The target is a peroxiredoxin from a Nitrospinota bacterium.

Target sequence: MSNGPTSGAQFVIFAHSGDYDRLYQVATLAVSASANGDDVRVILFFEALRRFADDDLDDTRLPASYGEEGSRIEARMKKARAHSVSDLIDTARQTGKLKLYACAAQVKFLDLSEEDLEGIVDEVISLPNFLKQTSGARTKLFI

Starting nanobody, numbered sequentially along the chain: EVQLVESGGGLVQAGGSLRLSCVASGITIANNKVAWYRQPPGNERDWVATIIDGIPAYADSVKGRFTVSRDNAKNTLYLQMNSLEPEDTATYYCWDKYGDIWGQGTLVTVSS

Modelled complex:
Amino acid sequence: MSNGPTSGAQFVIFAHSGDYDRLYQVATLAVSASANGDDVRVILFFEALRRFADDDLDDTRLPASYGEEGSRIEARMKKARAHSVSDLIDTARQTGKLKLYACAAQVKFLDLSEEDLEGIVDEVISLPNFLKQTSGARTKLFI
Amino acid sequence: EVQLVESGGGLVQAGGSLRLSCVASGITIANNKVAWYRQPPGNERDWVATIIDGIPAYADSVKGRFTVSRDNAKNTLYLQMNSLEPEDTATYYCWDKYGDIWGQGTLVTVSS
């Protein structure tokens, strides 16, 4: 029985989608786990990495399958002043518990520069090294 | 007009407690990113605590001692400060990120 969080129970998210609903889920989980004191590590791939590198997380690109309802959902989020993905991520960072990674292979695939990643991610890491560092994580999610 | 008004500051001995209030008008606290910051004398403003999507989050320096909460009916954000230390001496502000609006601040002085 643990008395409070062991301050470093790892909470790991592998994020690849650039769709807003998926990014929102990544952000909500990151802030919740960070607020609980978990060691939160998010590694970014493909379109998720692109969205972070372009710093356009708040563009509400819902999947095309939403059709016309997507526009109504976006309008309702704006009317409600829903917290944005960037706000959620920033809050997770303010706790000091969130570390963002870019997968080194994906940085090459997307032709991203050091300037593109400056202030965006905390570390560029190979997937094998990331897996080694997170082998004992209590939570691993693929979104 | 959007307005944030802090209150509840004062002089308190180390180990004591204070409860700060931030009353909002012109915005709905529940729908905004509203946060507590503090500015120690001669220093920059530092983030203290936030509620976002119902999740309270804290700076390491206050975690376990401070509790942020919200009363939506009164459109008020609270900061309960326990086990106060002299290092907590600061002007405390609330801030609405959406409108980039700061309150006037309320001074908290923690004496040894």
């Amino acid at each position: 029985m643990s008395n409070g969080p062991t301050s470093g129970a790892q909470f790991v998210i592998f994020a690849h989608s650039g769709d807003y609903d998926r990014l929102y889920q990544v952000a909500t989980l990151a802030v919740s786990a960070s607020a609980n004191g978990d060691d939160v590590r998010v590694i970014l791939f493909f379109e998720a990495l692109r969205r972070f590198a372009d710093d356009d997380l708040d563009d509400t690109r819902l999947p095309a399958s939403y059709g016309e309802e997507g526009s109504r959902i976006e309008a309702r989020m704006k009317k409600a002043r829903a917290h944005s993905v960037s706000d959620l991520i920033d809050t997770a960072r303010q706790t000091g518990k969130l570390k963002l990674y870019a997968c080194a292979a994906q940085v090459k695939f997307l032709d991203l520069s050091e300037e593109d990643l400056e202030g965006i991610v905390d570390e560029v890491i190979s997937l094998p090294n990331f897996l080694k560092q997170t082998s004992g994580a209590r939570t691993k999610l693929f979104i | 007009e959007v307005q944030l008004v802090e209150s509840g500051g004062g002089l308190v001995q180390a180990g004591g407690s204070l409860r700060l209030s931030c009353v909002a008008s012109g915005i709905t606290i529940a729908n905004n990113k509203v946060a507590w910051y503090r500015q120690p004398p001669g220093n920059e403003r530092d983030w203290v605590a936030t509620i976002i999507d119902g999740i309270p989050a804290y700076a390491d320096s206050v975690k376990g001692r401070f509790t942020v909460s919200r009363d939506n009916a009164k459109n008020t954000l609270y900061l309960q400060m326990n086990s106060l230390e002299p290092e907590d001496t600061a002007t405390y502000y609330c801030w609405d990120k959406y409108g980039d609006i700061w309150g006037q601040g309320t001074l908290v002085t923690v004496s040894s």

All structures and changes in binding described here were predicted by computation, and none was measured.

## Trial 1: Ile55 to Phe

The binder's Ile55, in CDR2, rested against Ser32 on a target helix. With Phe in its place, the design scored far below the starting nanobody, and no reliable binding pose emerged. A flat, rigid ring may have been a poor match for a spot that accommodated a compact, branched side chain.

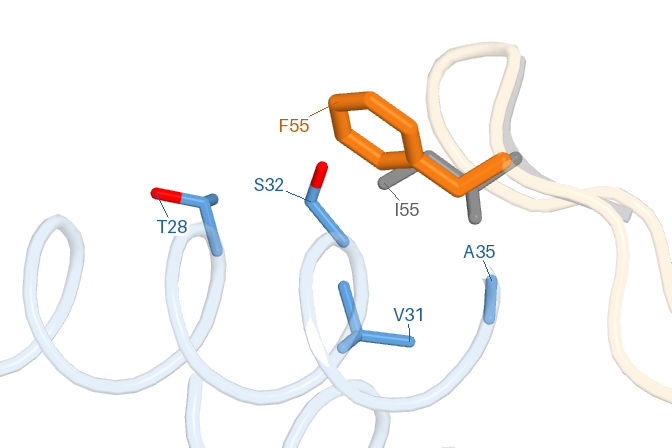
Ile55 to Phe beside target Thr28, Val31, Ser32 and Ala35, with the old side chain gray, the new one orange and target residues blue. Throughout, dashed lines are the polar contacts of just the one model drawn; the text follows the consensus of the predictions, so the two can differ.

## Trial 2: Ile55 to Ser

The same isoleucine, lying on target Ser32, was next swapped for small, polar Ser. This too scored far below the start, with the nanobody's placement left uncertain. Serine could in principle hydrogen-bond to another serine, but it probably gave up too much nonpolar surface against the helix.

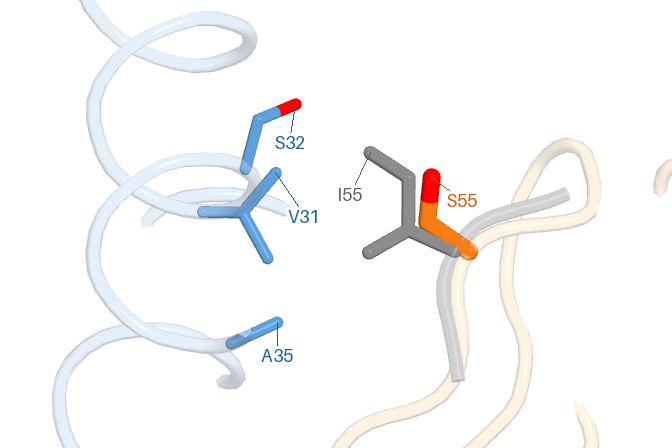
Ile55 to Ser, superposed on the earlier pose, with target Val31, Ser32 and Ala35.

## Trial 3: Ile55 to Trp

Trp, the largest side chain, then replaced Ile55 at the contact with target Ser32. The score fell far below that of the starting design, and again there was no trustworthy pose. With both larger and smaller replacements failing, the position seemed to need something close to isoleucine's size and shape.

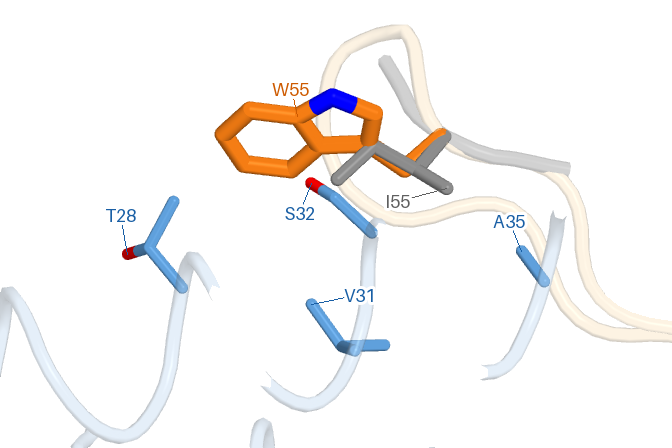
Ile55 to Trp, superposed on the earlier pose, with target Thr28, Val31, Ser32 and Ala35.

## Trial 4: Asp53 to Val

Asp53 in the binder's CDR2 hydrogen-bonded to target Tyr24 and His83 and also leaned on the histidine. Swapping it for Val left the score about level with the start, which remained the best design so far.

Val53 lost the Tyr24 bond but packed against His83 and Leu88, and its backbone bonded to His83. Elsewhere, the backbone of binder Asn31 gained a hydrogen bond to His83 and binder Thr50 settled on target Thr91, while binder Lys97 lost its salt bridge to target Asp90. The gains and losses may simply have cancelled.

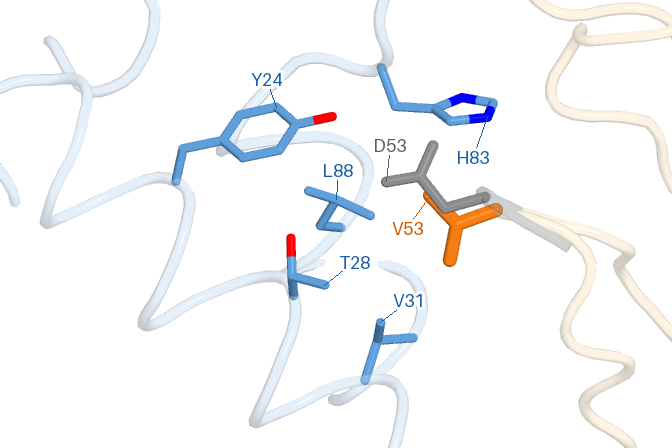
Asp53 to Val among target Tyr24, Thr28, Val31, His83 and Leu88.

## Trial 5: Ile52 to His

The binder's Ile52, also in CDR2, nestled among target His83, Asp87, Leu88 and Thr91, where a loop leads into a helix. The His variant scored far below the starting design and could not be docked with confidence. A polar ring was probably ill suited to replacing an aliphatic side chain against Leu88 and the methyl group of Thr91.

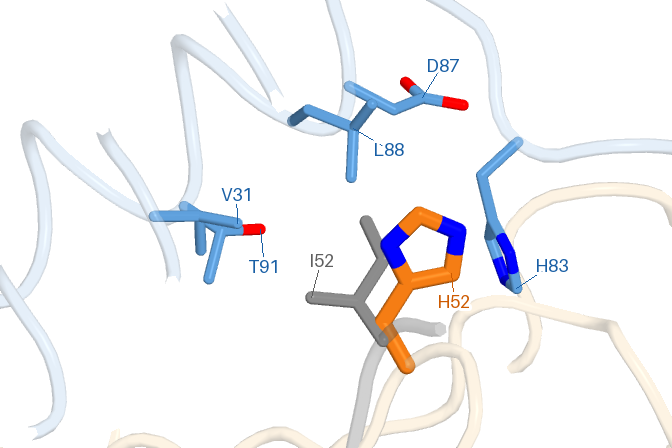
Ile52 to His, superposed on the earlier pose, with target Val31, His83, Asp87, Leu88 and Thr91.

## Trial 6: Ile52 to Gly

Swapping Ile52 for Gly removed the side chain from that same patch, between target His83 and Thr91. The design came out far below the start, without a dependable pose. Glycine would leave the patch unfilled and loosen the CDR2 backbone, and either effect could account for the drop.

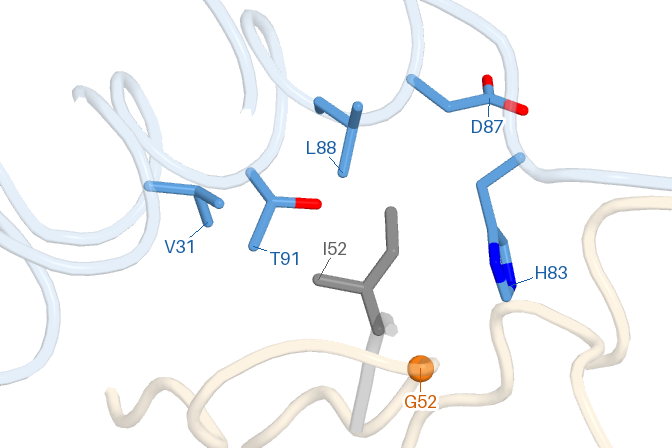
Ile52 to Gly, superposed on the earlier pose, with target Val31, His83, Asp87, Leu88 and Thr91.

## Trial 7: Tyr98 to Arg and Gly99 to Asn

Two neighbors in the binder's CDR3 changed together. Tyr98, which lay against Arg81 in a target loop, became Arg, and Gly99, which had no lasting contact with the target, became Asn. The pair scored far above the start, and both swaps were carried forward in the new best design so far.

Arg98 packed on Arg81 and hydrogen-bonded to its backbone, while Asn99 stayed clear of the target. Two arginines bring like charges together, but their flat guanidinium groups can stack, which may have made the approach tolerable. Binder Asn31 gained a backbone bond to target His83, and binder Thr50 came to rest on target Thr91. The links from binder Asp53 to target Tyr24 and from binder Lys97 to target Asp90 were lost.

Most of those side effects had also accompanied Asp53 to Val without any benefit, so they were unlikely to be the whole explanation. Neither swap was tried alone, and the credit belonged to the pair.

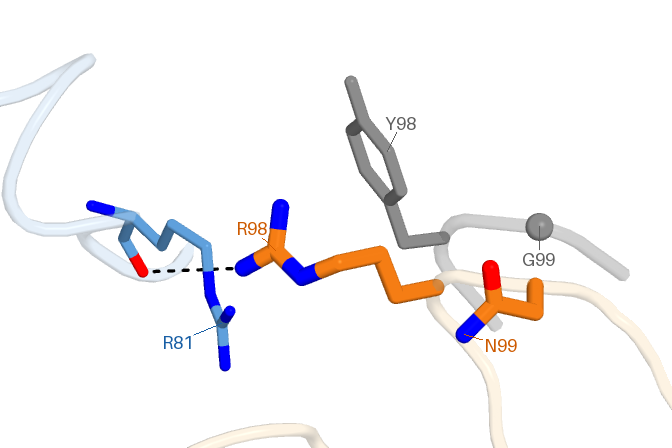
Tyr98 to Arg and Gly99 to Asn, shown with target Arg81.

## Trial 8: Ile52 to Phe

On this new background, binder Ile52 still sat against target His83, Asp87, Leu88 and Thr91, and it was swapped for Phe. The result scored far below the best design so far, with no convincing placement on the target. Since Phe is also hydrophobic, the site apparently selected for shape as well as nonpolar character.

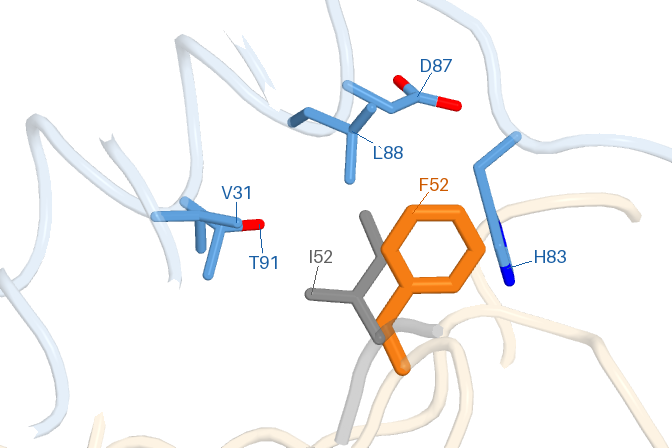
Ile52 to Phe, superposed on the earlier pose, with target Val31, His83, Asp87, Leu88 and Thr91.

## Trial 9: Lys97 to Tyr

The binder's Lys97, in CDR3, lay along target Asp87 and formed a salt bridge with it. Tyr at this position sent the score far below the best design so far and left the pose unresolved. Asp87 and Asp90 make this stretch of target helix acidic, and a neutral ring presumably could not replace a flexible, positively charged side chain there.

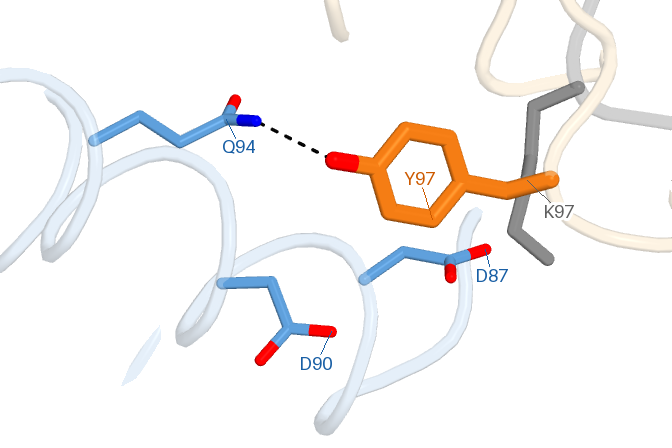
Lys97 to Tyr in the binder, facing target Asp87, Asp90 and Gln94.

## Trial 10: Arg98 to Leu

Binder Arg98, which packed on target Arg81 and bonded to its backbone, was swapped for uncharged Leu. The variant scored below the best design so far.

Leu98 only grazed Arg81, and the contacts from binder Asn31 to target His83 and from binder Thr50 to target Thr91 disappeared. Arginine's reach and polar tip thus seemed to be worth more than relief from the charge repulsion. This supported a role for Arg98, though it said nothing about what Asn99 contributed.

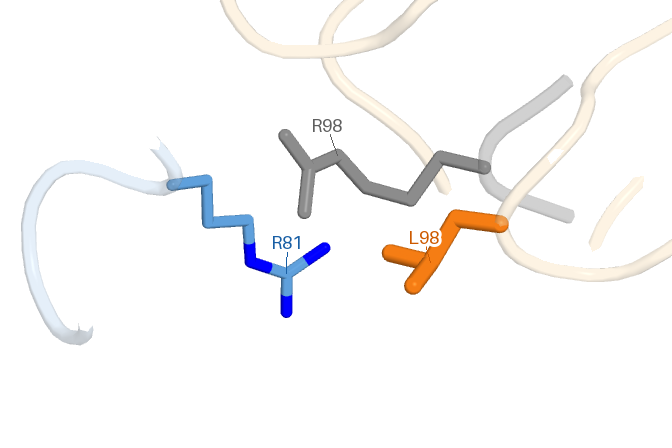
Arg98 to Leu next to target Arg81.

## Trial 11: Asn31 to Pro

Asn31, in the binder's CDR1, used its backbone to hydrogen-bond to target His83. With Pro there, the design scored far below the best design so far and had no reliable pose. Proline lacks an amide hydrogen and restricts the main chain, so it may have disturbed the loop shape that presented this backbone to the histidine.

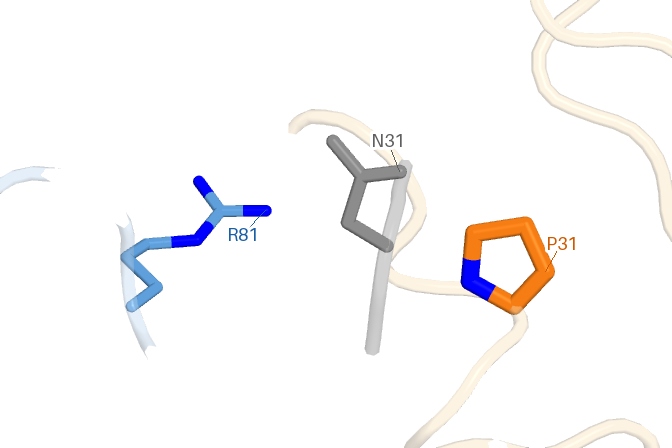
Asn31 to Pro, superposed on the earlier pose, with target Arg81.

## Trial 12: Thr50 to Tyr and Ile55 to Phe

This trial put two aromatic rings into the binder's CDR2: Tyr for Thr50, which touched target Thr91, and Phe for Ile55, which touched target Ser32. Together they scored far below the best design so far, and the complex could not be modelled confidently. Phe55 alone had been enough to do this in the starting design, so little could be concluded about Tyr50.

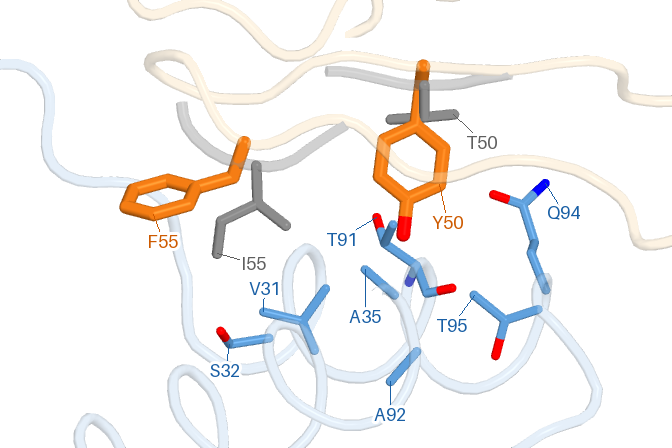
Thr50 to Tyr and Ile55 to Phe, superposed on the earlier pose, with target residues including Ser32, Ala35, Thr91 and Gln94.

## Trial 13: Pro56 to Ala

Pro56 in the binder's CDR2 made only a glancing contact with target Ala35. Swapping it for Ala lifted the score above the best design so far, and the swap was kept alongside Arg98 and Asn99.

Ala56 touched Ala35 just as lightly, so the contacts did not explain the gain. One possibility is that removing the proline ring let the backbone next to Ile55 settle more comfortably.

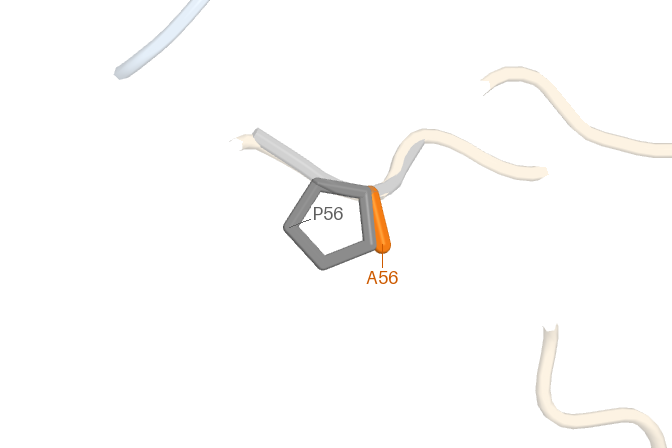
Pro56 to Ala, with no target residue near enough to be drawn.

## Trial 14: Ile52 to Asn

Asn, similar in size to isoleucine but polar, took the place of binder Ile52 against target His83, Asp87, Leu88 and Thr91. It scored far below the best design so far and gave no credible pose. Burying an amide against Leu88 would probably be costly. Taken with His, Gly and Phe, this suggested that the site needed both aliphatic character and a close fit.

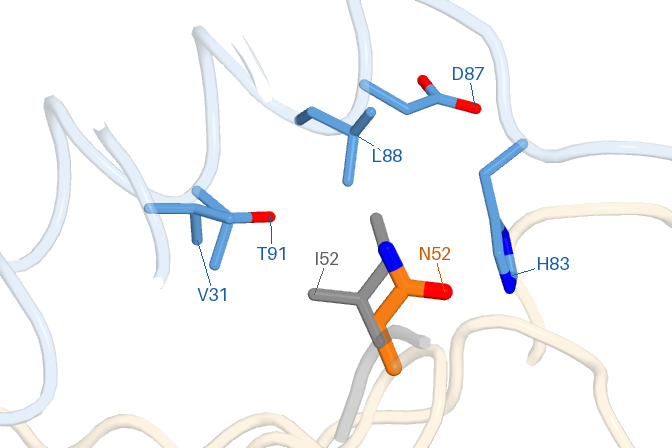
Ile52 to Asn, superposed on the earlier pose, with target Val31, His83, Asp87, Leu88 and Thr91.

## Trial 15: Asp53 to Thr

By now binder Asp53 packed on target His83 and bonded to it through its own backbone. The swap to Thr scored far below the best design so far.

Thr53 kept the backbone bond but packed on target Leu88 instead of His83. Val, which has nearly the same shape, had touched both and been tolerated, so neither branching nor loss of the charge was a sufficient explanation. Losing the His83 packing, or bringing a hydroxyl near Leu88, may have mattered, although Val had been tried on a different background.

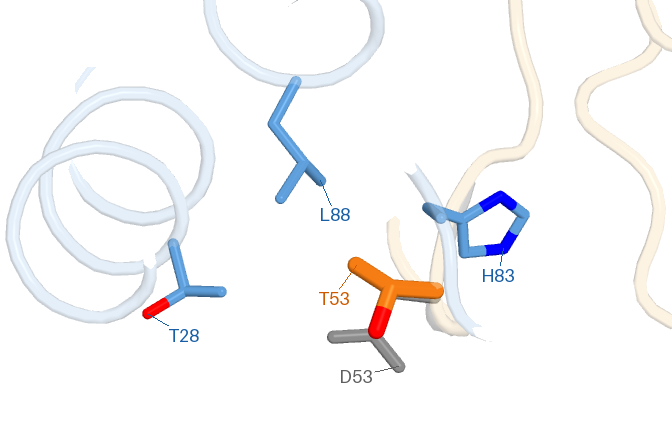
Asp53 to Thr with target Thr28, His83 and Leu88.

## Trial 16: Ala57 to Ile

Ala57, in the binder's CDR2, brushed target Ala35, Thr91 and Thr95. Enlarging it to Ile gave a score far below the best design so far.

Ile57 did pack against those residues, and binder Thr50 gained a hydrogen bond to target Gln94. However, Thr50 came off target Thr91, binder Trp47 came off target Thr95, and the framework's Asp60 lost a salt bridge to the target's Lys97. The extra bulk probably acted as a wedge, improving its own contacts while displacing those of its neighbors.

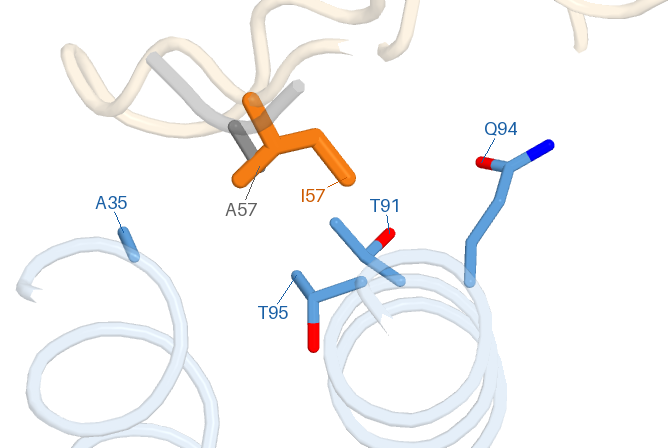
Ala57 to Ile amid target Ala35, Thr91, Gln94 and Thr95.

## Trial 17: Asn31 to Trp and Ile52 to Phe

Binder Asn31, whose backbone bonded to target His83, became Trp, while Ile52, on the patch formed by target His83, Asp87, Leu88 and Thr91, became Phe. The combination scored far below the best design so far, with its position on the target uncertain. Phe52 had already done as badly by itself, so Trp31 evidently did not rescue it, but its own effect remained unknown.

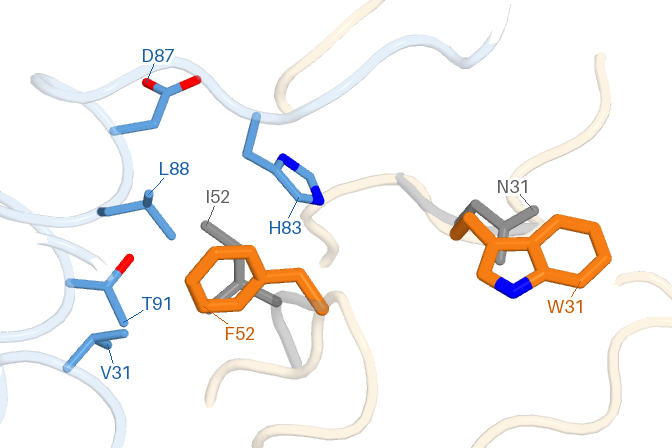
Asn31 to Trp and Ile52 to Phe, superposed on the earlier pose, with target Val31, His83, Asp87, Leu88 and Thr91.

## Trial 18: Asn32 to Asp

Asn32 in the binder's CDR1 had originally hydrogen-bonded to target Arg81 and His83, but at this stage it only skimmed the histidine. Its acidic counterpart, Asp, scored above the best design so far and was kept.

Asp32 made only light contact with Arg81 and His83, and binder Arg98 lost its hydrogen bond to the Arg81 backbone, so direct contacts did not account for the improvement. No salt bridge appeared, but a negative charge nearby may have eased the repulsion between the two arginines.

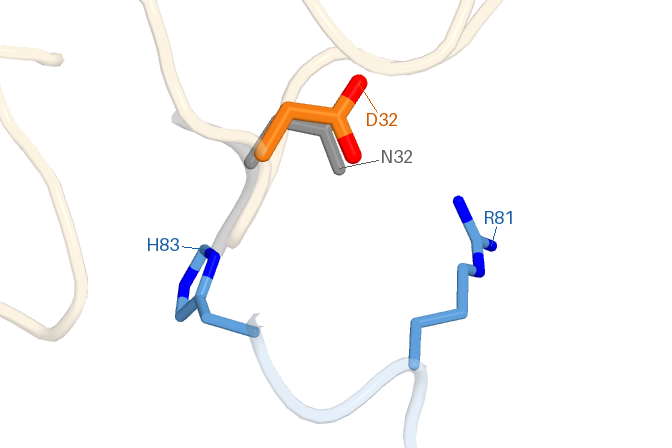
Asn32 to Asp near target Arg81 and His83.

## What this target wants from a binder

The best design overall carried Asn32 to Asp, Pro56 to Ala, Tyr98 to Arg and Gly99 to Asn. It scored far above the starting nanobody, and its interface was predicted with confidence.

Final sequence: EVQLVESGGGLVQAGGSLRLSCVASGITIANDKVAWYRQPPGNERDWVATIIDGIAAYADSVKGRFTVSRDNAKNTLYLQMNSLEPEDTATYYCWDKRNDIWGQGTLVTVSS

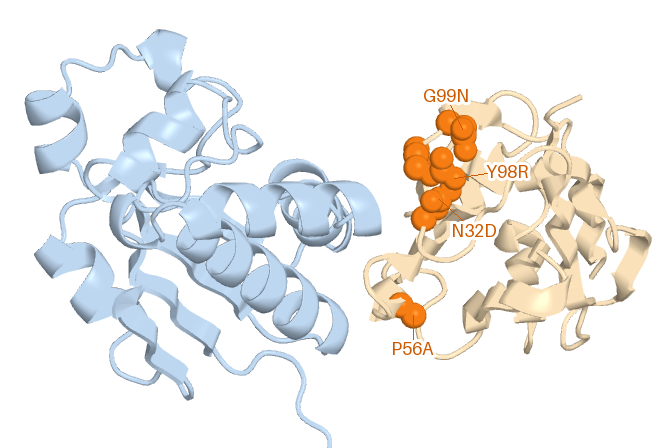
The whole final complex, with the target pale blue, the binder pale orange and the side chains that differ from the start as orange spheres.

The predictions favor a snug aliphatic core. The binder's Ile52 fills the patch formed by target His83, Asp87, Leu88 and Thr91, and Ile55 covers target Ser32. Every aromatic, polar or smaller replacement tried at these positions scored far lower.

Around that core, they favor a positive side chain at binder position 97 to pair with target Asp87, and backbones at positions 31 and 53 that can hydrogen-bond to target His83. Near target Arg81, the preferred arrangement has Arg98, introduced together with Asn99, and an acidic residue at position 32. Small side chains suit positions 56 and 57.

Other modelled contacts were never varied on their own, so their importance is less certain. Binder Lys33 and Thr50 meet target Thr91, and Lys33 also reaches Asp87. From the framework, Tyr37 bonds to target Gln94, Trp47 lies on Gln94 and Thr95, Asp60 pairs with the target's Lys97, and Lys63 bonds to the backbone of target Ala35.

Besides keeping both isoleucines, the predictions favor avoiding Pro at position 31, Thr at 53, added bulk at 57, Tyr at 97 and Leu at 98. The gains in predicted binding came from the edges of the interface, with its tightly fitted center left intact.